# A minibinder against a DUF2017 domain-containing protein

The binder covered a largely helical surface of its target, a DUF2017 domain-containing protein from Actinomycetes. Two tryptophans, with neighbouring leucines and methionines, formed a nonpolar patch bordered by charged residues and a polar, proline-containing stretch near the N-terminus. Nothing here was measured in the laboratory: structures and binding effects alike were computed.

Target sequence: MFDDPATRDPYAGAVTWDRAGDARIAVLYPPYIPLVRTHLNGLRALVERRLSEPAGQGSDPRLALLVERMRETTSEPQLEPEVLSEVRTRLDWALSVLPEHGGVLELHTPMHQWWWGRALLDVCTAITALLGAWLRGEAVDGQHCPDDATWWMWMAQMRWLDAQFVEPLKPG

Starting binder, 80 residues: LKGMSVEDIKEAYLDYLEEDEEIREAREDEDIKNKFLSGFDYYYKFNKDYLEESDDPDDLIAFLKMLQDEAKLLVEILKA

The predicted pose of the binder on its target:
């Protein structure tokens, strides 16, 4: 009953998961492929810009939260460049396996499933930070939230990415 | 459901929000309070026809619980 996608967000019903041995296969409704690609590219560009900068200048809350979440989940915190390099590597890989036109994503091994899920978790973490800064009336990369509908659109997209790609691929 | 206006549904949503202490505290900020209201408007837009056509009151309860979950997440996001 609560699992009806139409009552959760405007992006409901876009992905179907199946199993074939150790592989997981996602069938994506093709119009959502550009949405996923846009989010992956957006975070990748942000990470790449930061890795190309001299150390110690201003922070972006999206990157700060990524680093903080890594520190909370490991026994030995990595330095920011190490964290961001790993994020970039996973994003590059995710972009390489995202279908260009067809709607089928094949994740052949548990490692690939973990990499995909983690790449989208990192995207969701960055969006969480954006939404939080905007709730507090702060600009991110020089931009304030344009309006309430935009805020909720980013929330709905983040929730959709989590429900479709992060939650189903959690290690278990 | 039959006999319920959008205003009735919104009032039920506000009642759900009052059940959570952290949401109550966050709503003391007028801008945050308005964000909870805009969230109702945003999601109701996509669920209006489904809710109006449904004969099952559990569909309305599911919608309100979904909104409450989004409201709780808003508070968690505010803290991040």
């Amino acid at each position: 009953m609560f699992d009806d996608p139409a009552t959760r967000d405007p992006y409901a019903g876009a992905v179907t998961w199946d199993r074939a041995g150790d592989a997981r296969i996602a069938v994506l409704y093709p119009p959502y492929i550009p949405l996923v690609r846009t989010h992956l590219n957006g975070l990748r560009a942000l990470v790449e810009r930061r890795l190309s900068e001299p150390a110690g200048q201003g922070s972006d809350p999206r990157l700060a939260l990524l680093v903080e979440r890594m520190r909370e989940t490991t026994s030995e915190p990595q330095l920011e460049p190490e964290v961001l390099s790993e994020v970039r590597t996973r994003l590059d890989w995710a972009l390489s396996v995202l279908p260009e036109h067809g709607g089928v994503l094949e994740l052949h091994t548990p490692m690939h499933q973990w990499w995909w899920g983690r790449a989208l978790l990192d995207v969701c973490t960055a969006i969480t930070a954006l939404l939080g800064a905007w709730l507090r009336g702060e600009a991110v990369d020089g931009q304030h939230c344009p309006d309430d509908a935009t805020w909720w659109m980013w929330m709905a997209q983040m929730r959709w990415l989590d429900a479709q790609f992060v939650e189903p691929l959690k290690p278990g | 459901l039959k006999g319920m206006s959008v205003e009735d549904i919104k009032e039920a949503y506000l009642d759900y929000l009052e059940e959570d202490e952290e949401i109550r505290e966050a709503r003391e900020d007028e801008d945050i309070k308005n964000k909870f209201l805009s969230g109702f408007d945003y999601y109701y837009k996509f669920n209006k026809d489904y809710l109006e056509e449904s004969d099952d009151p559990d569909d309305l309860i599911a919608f309100l619980k979904m909104l409450q979950d989004e409201a709780k997440l808003l508070v968690e996001i505010l803290k991040a």

Binder helix 3 ran from target W151 and W152 to the N-terminal stretch, while helix 4 lay mainly against target L135, M155 and R159. Each round applied substitutions to the working design, the best one up to that point.

## The N-terminal stretch and the tryptophan patch

In round 1, the Y50F+M66K variant was predicted to bind more tightly than the starting binder and became the working design. Without its hydroxyl, the ring at position 50 moved from target T7 to R8. M66 had rested against target R8, whereas the lysine formed a salt bridge with target D9. Binder N47 also gained packing and a hydrogen bond to the backbone at target R8. A better overall fit to this stretch may explain the gain, though neither substitution was tested separately.

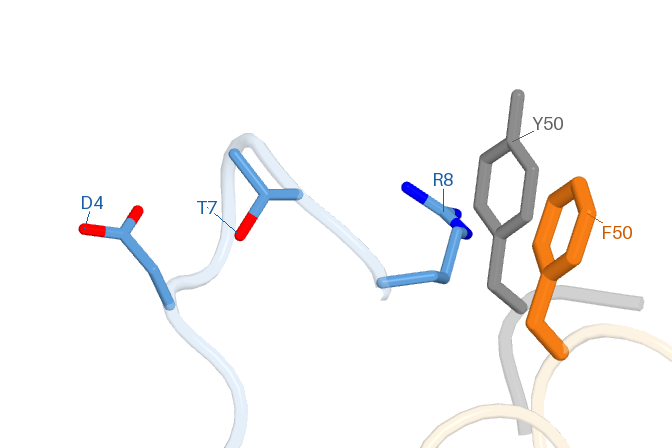
Y50F near target D4, T7 and R8, with the old side chain gray, the new one orange and target residues blue. Here and below, any dashes link polar atoms that lie close in one sampled model; some don't hold up in repeat predictions, and the text doesn't count them.

Round 2 assessed K35T+G39I+F46K, and the binder fell far short of the working design in the prediction. K35 had lain across target L135 and both tryptophans while pairing with target D148. G39 had grazed target W152, and F46 had covered target P10. The variant could not be placed reliably on the target, so its contacts were unknown. Shortening the lysine, crowding the tryptophan and putting a charge against the proline were all plausible costs.

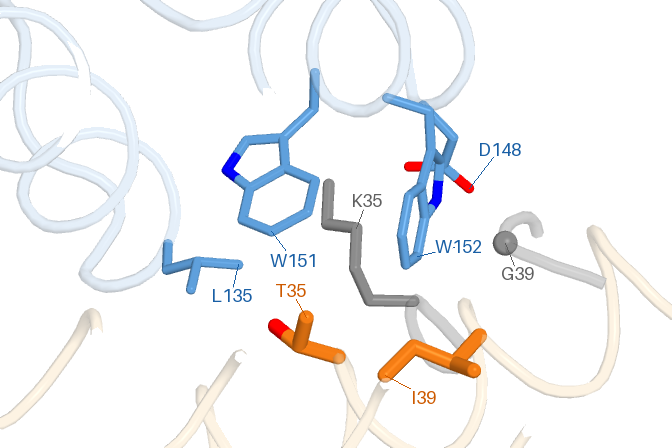
K35T+G39I with target L135, D148, W151 and W152.

Carrying E70Y+L74Q in round 3, the binder formed a much weaker modelled interaction than the working design. Position 70 stayed against target W152 but traded its salt bridge with target R159 for a hydrogen bond to target D9. L74 had touched target L135, W151 and W152, of which glutamine kept only W151. A polar amide probably suited this hydrophobic patch poorly, although the bulky tyrosine may have contributed.

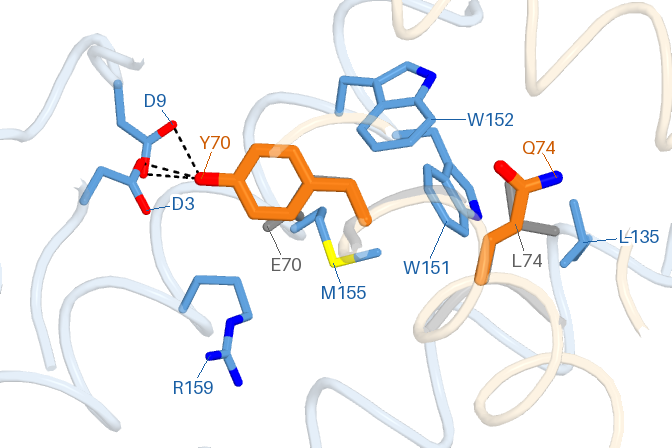
E70Y+L74Q among target D9, L135, W151, W152 and R159.

## The surface under the binder's C-terminus

In round 4, the L73T+L74V+A80L variant was predicted to bind more tightly than the working design and replaced it. Threonine preserved the packing against target M155 and R159 and added a hydrogen bond to the arginine. Valine kept a nonpolar surface on both tryptophans but gave up target L135, which binder I32 picked up. Where A80 had only brushed target R136, leucine reached target L65 and T128. The wider hydrophobic footprint and the new hydrogen bond could each have helped.

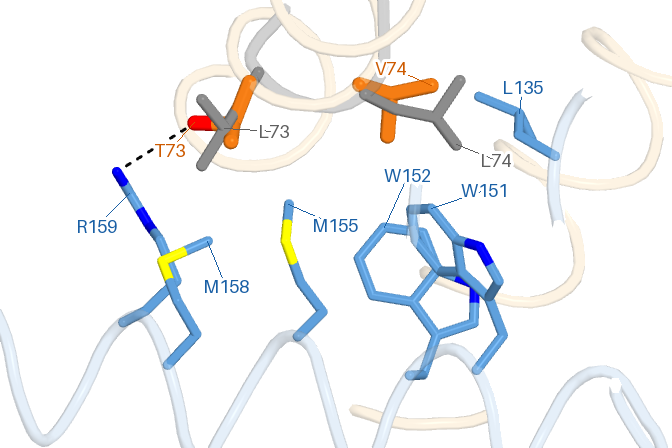
L73T+L74V against target L135, W151, W152, M155 and R159.

Round 5 assessed F50N+L78W+L80N, and the binder's computed performance resembled that of the working design, which was retained. N50 lost the ring's packing on target P5 and R8, and N80 let go of target L65 and T128. W78 sat on target L135 as leucine had, while binder F46 gained target R8. Either the lost contacts mattered little or the other changes offset them.

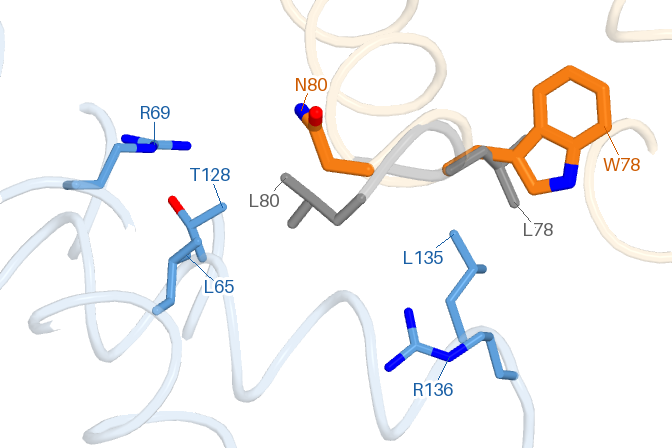
L78W+L80N near target L65, T128, L135 and R136.

## The charged border and the binder's helix 4

Carrying R27M+K35R+K66Y in round 6, the binder matched the working design in predicted strength and was not adopted. Position 27 made no lasting contact with the target in either form. R35 reproduced the lysine's contacts, including the salt bridge to target D148, as suits another long, positive side chain. Y66 gave up the salt bridge to target D9 but also removed a positive charge near target R159, and these effects may have cancelled.

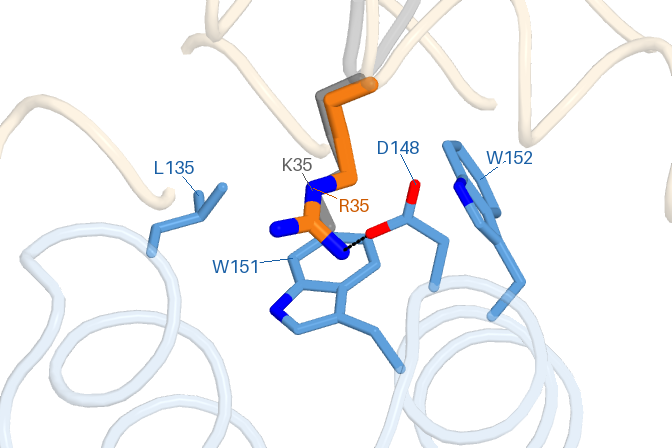
K35R beside target L135, D148, W151 and W152.

In round 7, the A62Q+F63N variant was predicted to bind far less tightly than the working design. A62 had only skimmed target A6, and neither F63 nor the new residues held a steady target contact. The losses appeared elsewhere: binder Y43 left target W152, and binder N47 left target R8. Direct contacts did not explain the result, but F63 may have supported the binder's own fold in a way that a small polar residue could not.

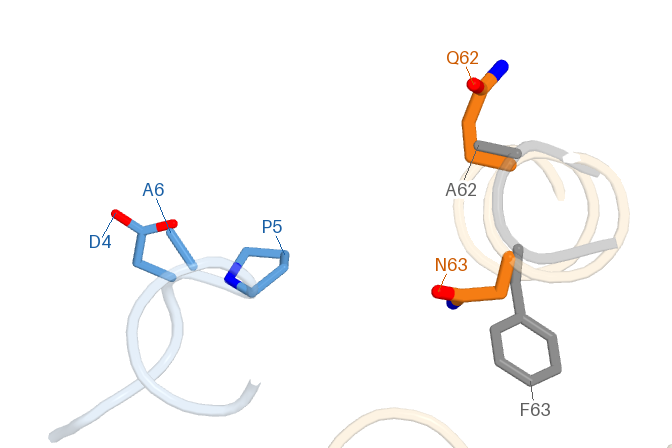
A62Q+F63N with target D4, P5 and A6.

Round 8 assessed F46E+I77Y, and the binder underperformed the working design in the model. Tyrosine kept isoleucine's contacts with target L131, W151 and M155, adding packing and a hydrogen bond at target T128 and a backbone hydrogen bond with target R136. E46 still touched target P10, but binder N47 and F50 shifted from target R8 to A6. A carboxylate was probably a poorer partner for proline than an aromatic ring, though tyrosine's bulk could also have disturbed the fit.

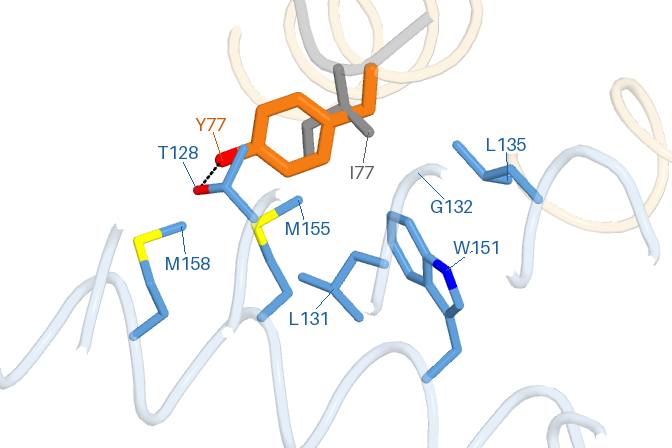
I77Y among target T128, L131, L135, W151 and M155.

Carrying F46E+A62M+I77Y in round 9, the binder formed a far weaker predicted interaction than the working design. E46 and Y77 made the same contacts as in round 8, and M62 brushed target D4 and T7 instead of A6. Binder I32, F50 and L80 lost their packing on target L135, R8 and L65, respectively. A62M was the only difference from round 8, so it appeared to deepen the loss in this background, perhaps by changing how the binder sat.

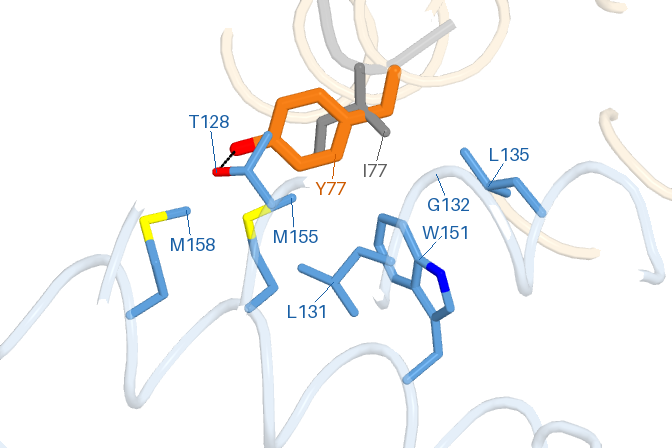
I77Y with target T128, L131, G132, W151 and M158.

In round 10, the K66R+E70T+L78S variant was expected to bind about as tightly as the working design, which stayed in place. The salt bridges from position 66 to target D9 and from position 70 to target R159 both disappeared, although T70 still lay against target W152 and R159. S78 scarcely reached target L135, where leucine had packed. A new hydrogen bond between the backbones of binder F46 and target R8 may have compensated, but neither salt bridge looked essential.

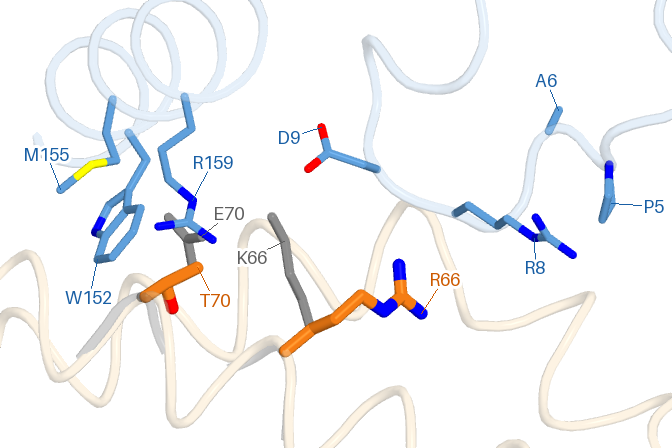
K66R+E70T near target R8, D9, W152 and R159.

## The surface along the binder's helix 3

Round 11 assessed F50R+A62Q, and the binder performed like the working design in the prediction, without displacing it. Arginine abandoned the ring's contacts with target P5 and R8 and only grazed target D9, while Q62 again found no steady partner. Tolerance of A62Q here pointed to F63N as the likelier cause of the loss in round 7.

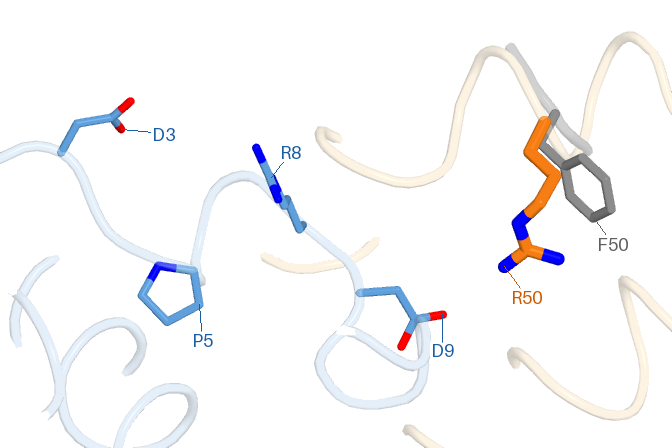
F50R beside target D3, P5, R8 and D9.

Carrying Y42I+N47W+A62I in round 12, the binder formed a weaker computed interaction than the working design. Y42 had spanned target P10, W152, M153 and A156, linking the N-terminal stretch to the helical patch. Isoleucine reached only target A149 and W152. W47 stayed against target R8 without asparagine's hydrogen bond, and I62 held no contact. The reduced reach at position 42 was one plausible cause among the three changes.

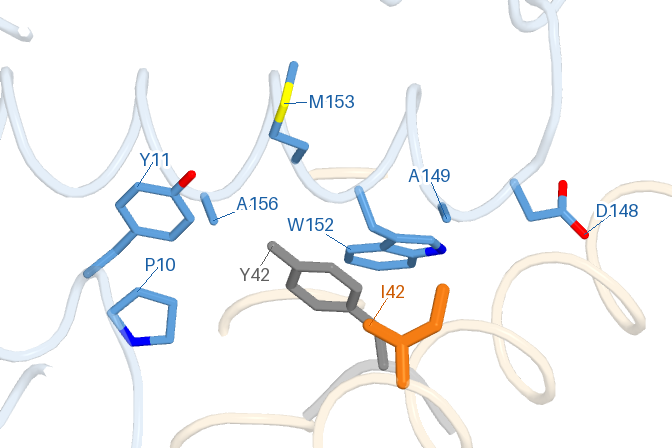
Y42I among target P10, A149, W152, M153 and A156.

In round 13, the N47Y+T73D+L80I variant was predicted to bind about as tightly as the working design and was not carried forward. Y47 exchanged the hydrogen bond to the backbone of target R8 for one to target D9, which lost its salt bridge with binder K66. D73 replaced threonine's hydrogen bond to target R159 with a salt bridge, and I80 kept target L65 and T128. Each substitution seemed to offer a comparable interaction in place of the old one.

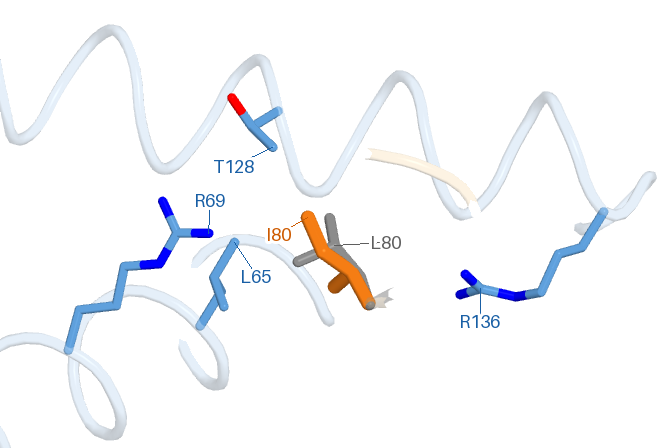
L80I with target L65, R69, T128 and R136.

Round 14 assessed S38K+Y42I, and the modelled binder underperformed the working design. K38 remained against target D148 without forming a salt bridge, and serine's hydrogen bond to target W152 was lost. I42 again missed target P10, M153 and A156. Two weaker predictions sharing Y42I strengthened the case for tyrosine, though neither isolated it.

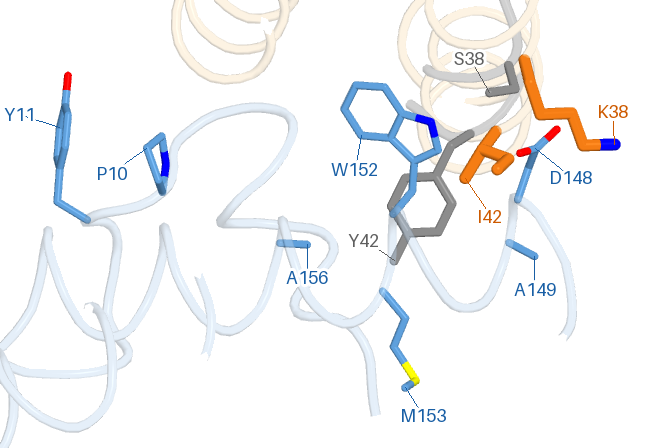
S38K+Y42I near target P10, D148, A149, W152 and M153.

Carrying K35R+L78A in round 15, the binder matched the working design in predicted strength and did not replace it. Arginine again preserved the lysine's contacts. Alanine was too short for more than a glancing contact with target L135, and binder I32 also left that residue. As in round 10, a large side chain at position 78 appeared dispensable.

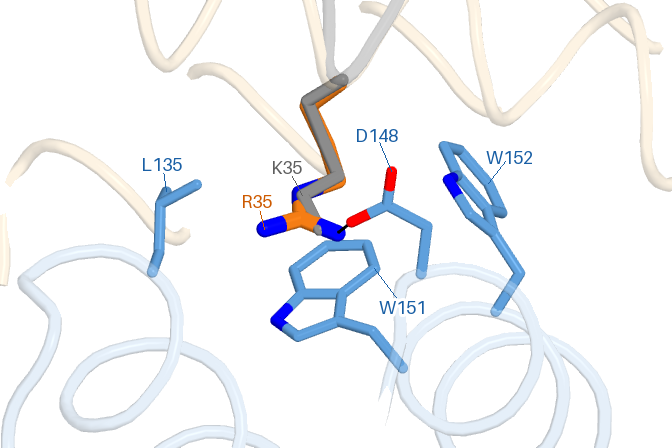
K35R against target L135, D148, W151 and W152.

## The whole interface

The best design came from round 4 and carried Y50F+M66K+L73T+L74V+A80L. It was predicted to bind far better than the starting binder, with a confidently modelled interface.

Final sequence: LKGMSVEDIKEAYLDYLEEDEEIREAREDEDIKNKFLSGFDYYYKFNKDFLEESDDPDDLIAFLKKLQDEAKTVVEILKL

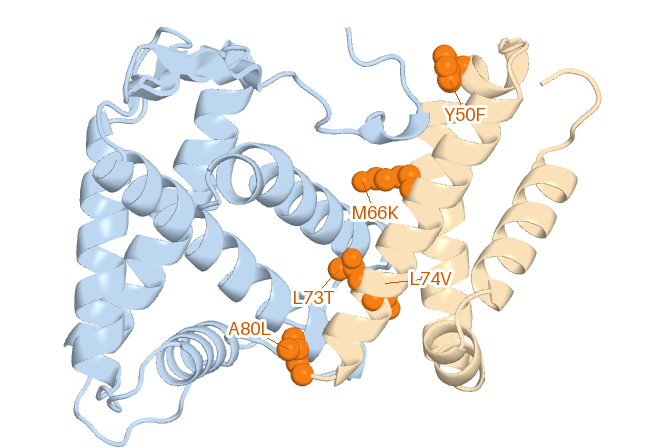
The final complex, with the target pale blue, the binder pale orange and side chains that differ from the start as orange spheres.

The predictions favored a binder centred on target W151 and W152 that also held the N-terminal stretch. On binder helix 3, that meant lysine or arginine at 35, a small hydrogen-bonding serine at 38, and aromatic rings at 42 and 46 against target P10. Along helix 4 and the tail, they favored a polar partner for target R159 at 73 and aliphatic residues at 74 and 77, with leucine or isoleucine at 80 extending the footprint. Binder positions 50, 66 and 78 accepted varied chemistry.

Because substitutions came in groups, what to avoid remained an inference. The weaker predictions involved shortening binder 35 or 42, enlarging 38, 39 or 77, charging 46, and placing methionine at 62, tyrosine at 70 or glutamine at 74. They also argued against a small polar replacement for binder F63, even though it made no steady contact with the target.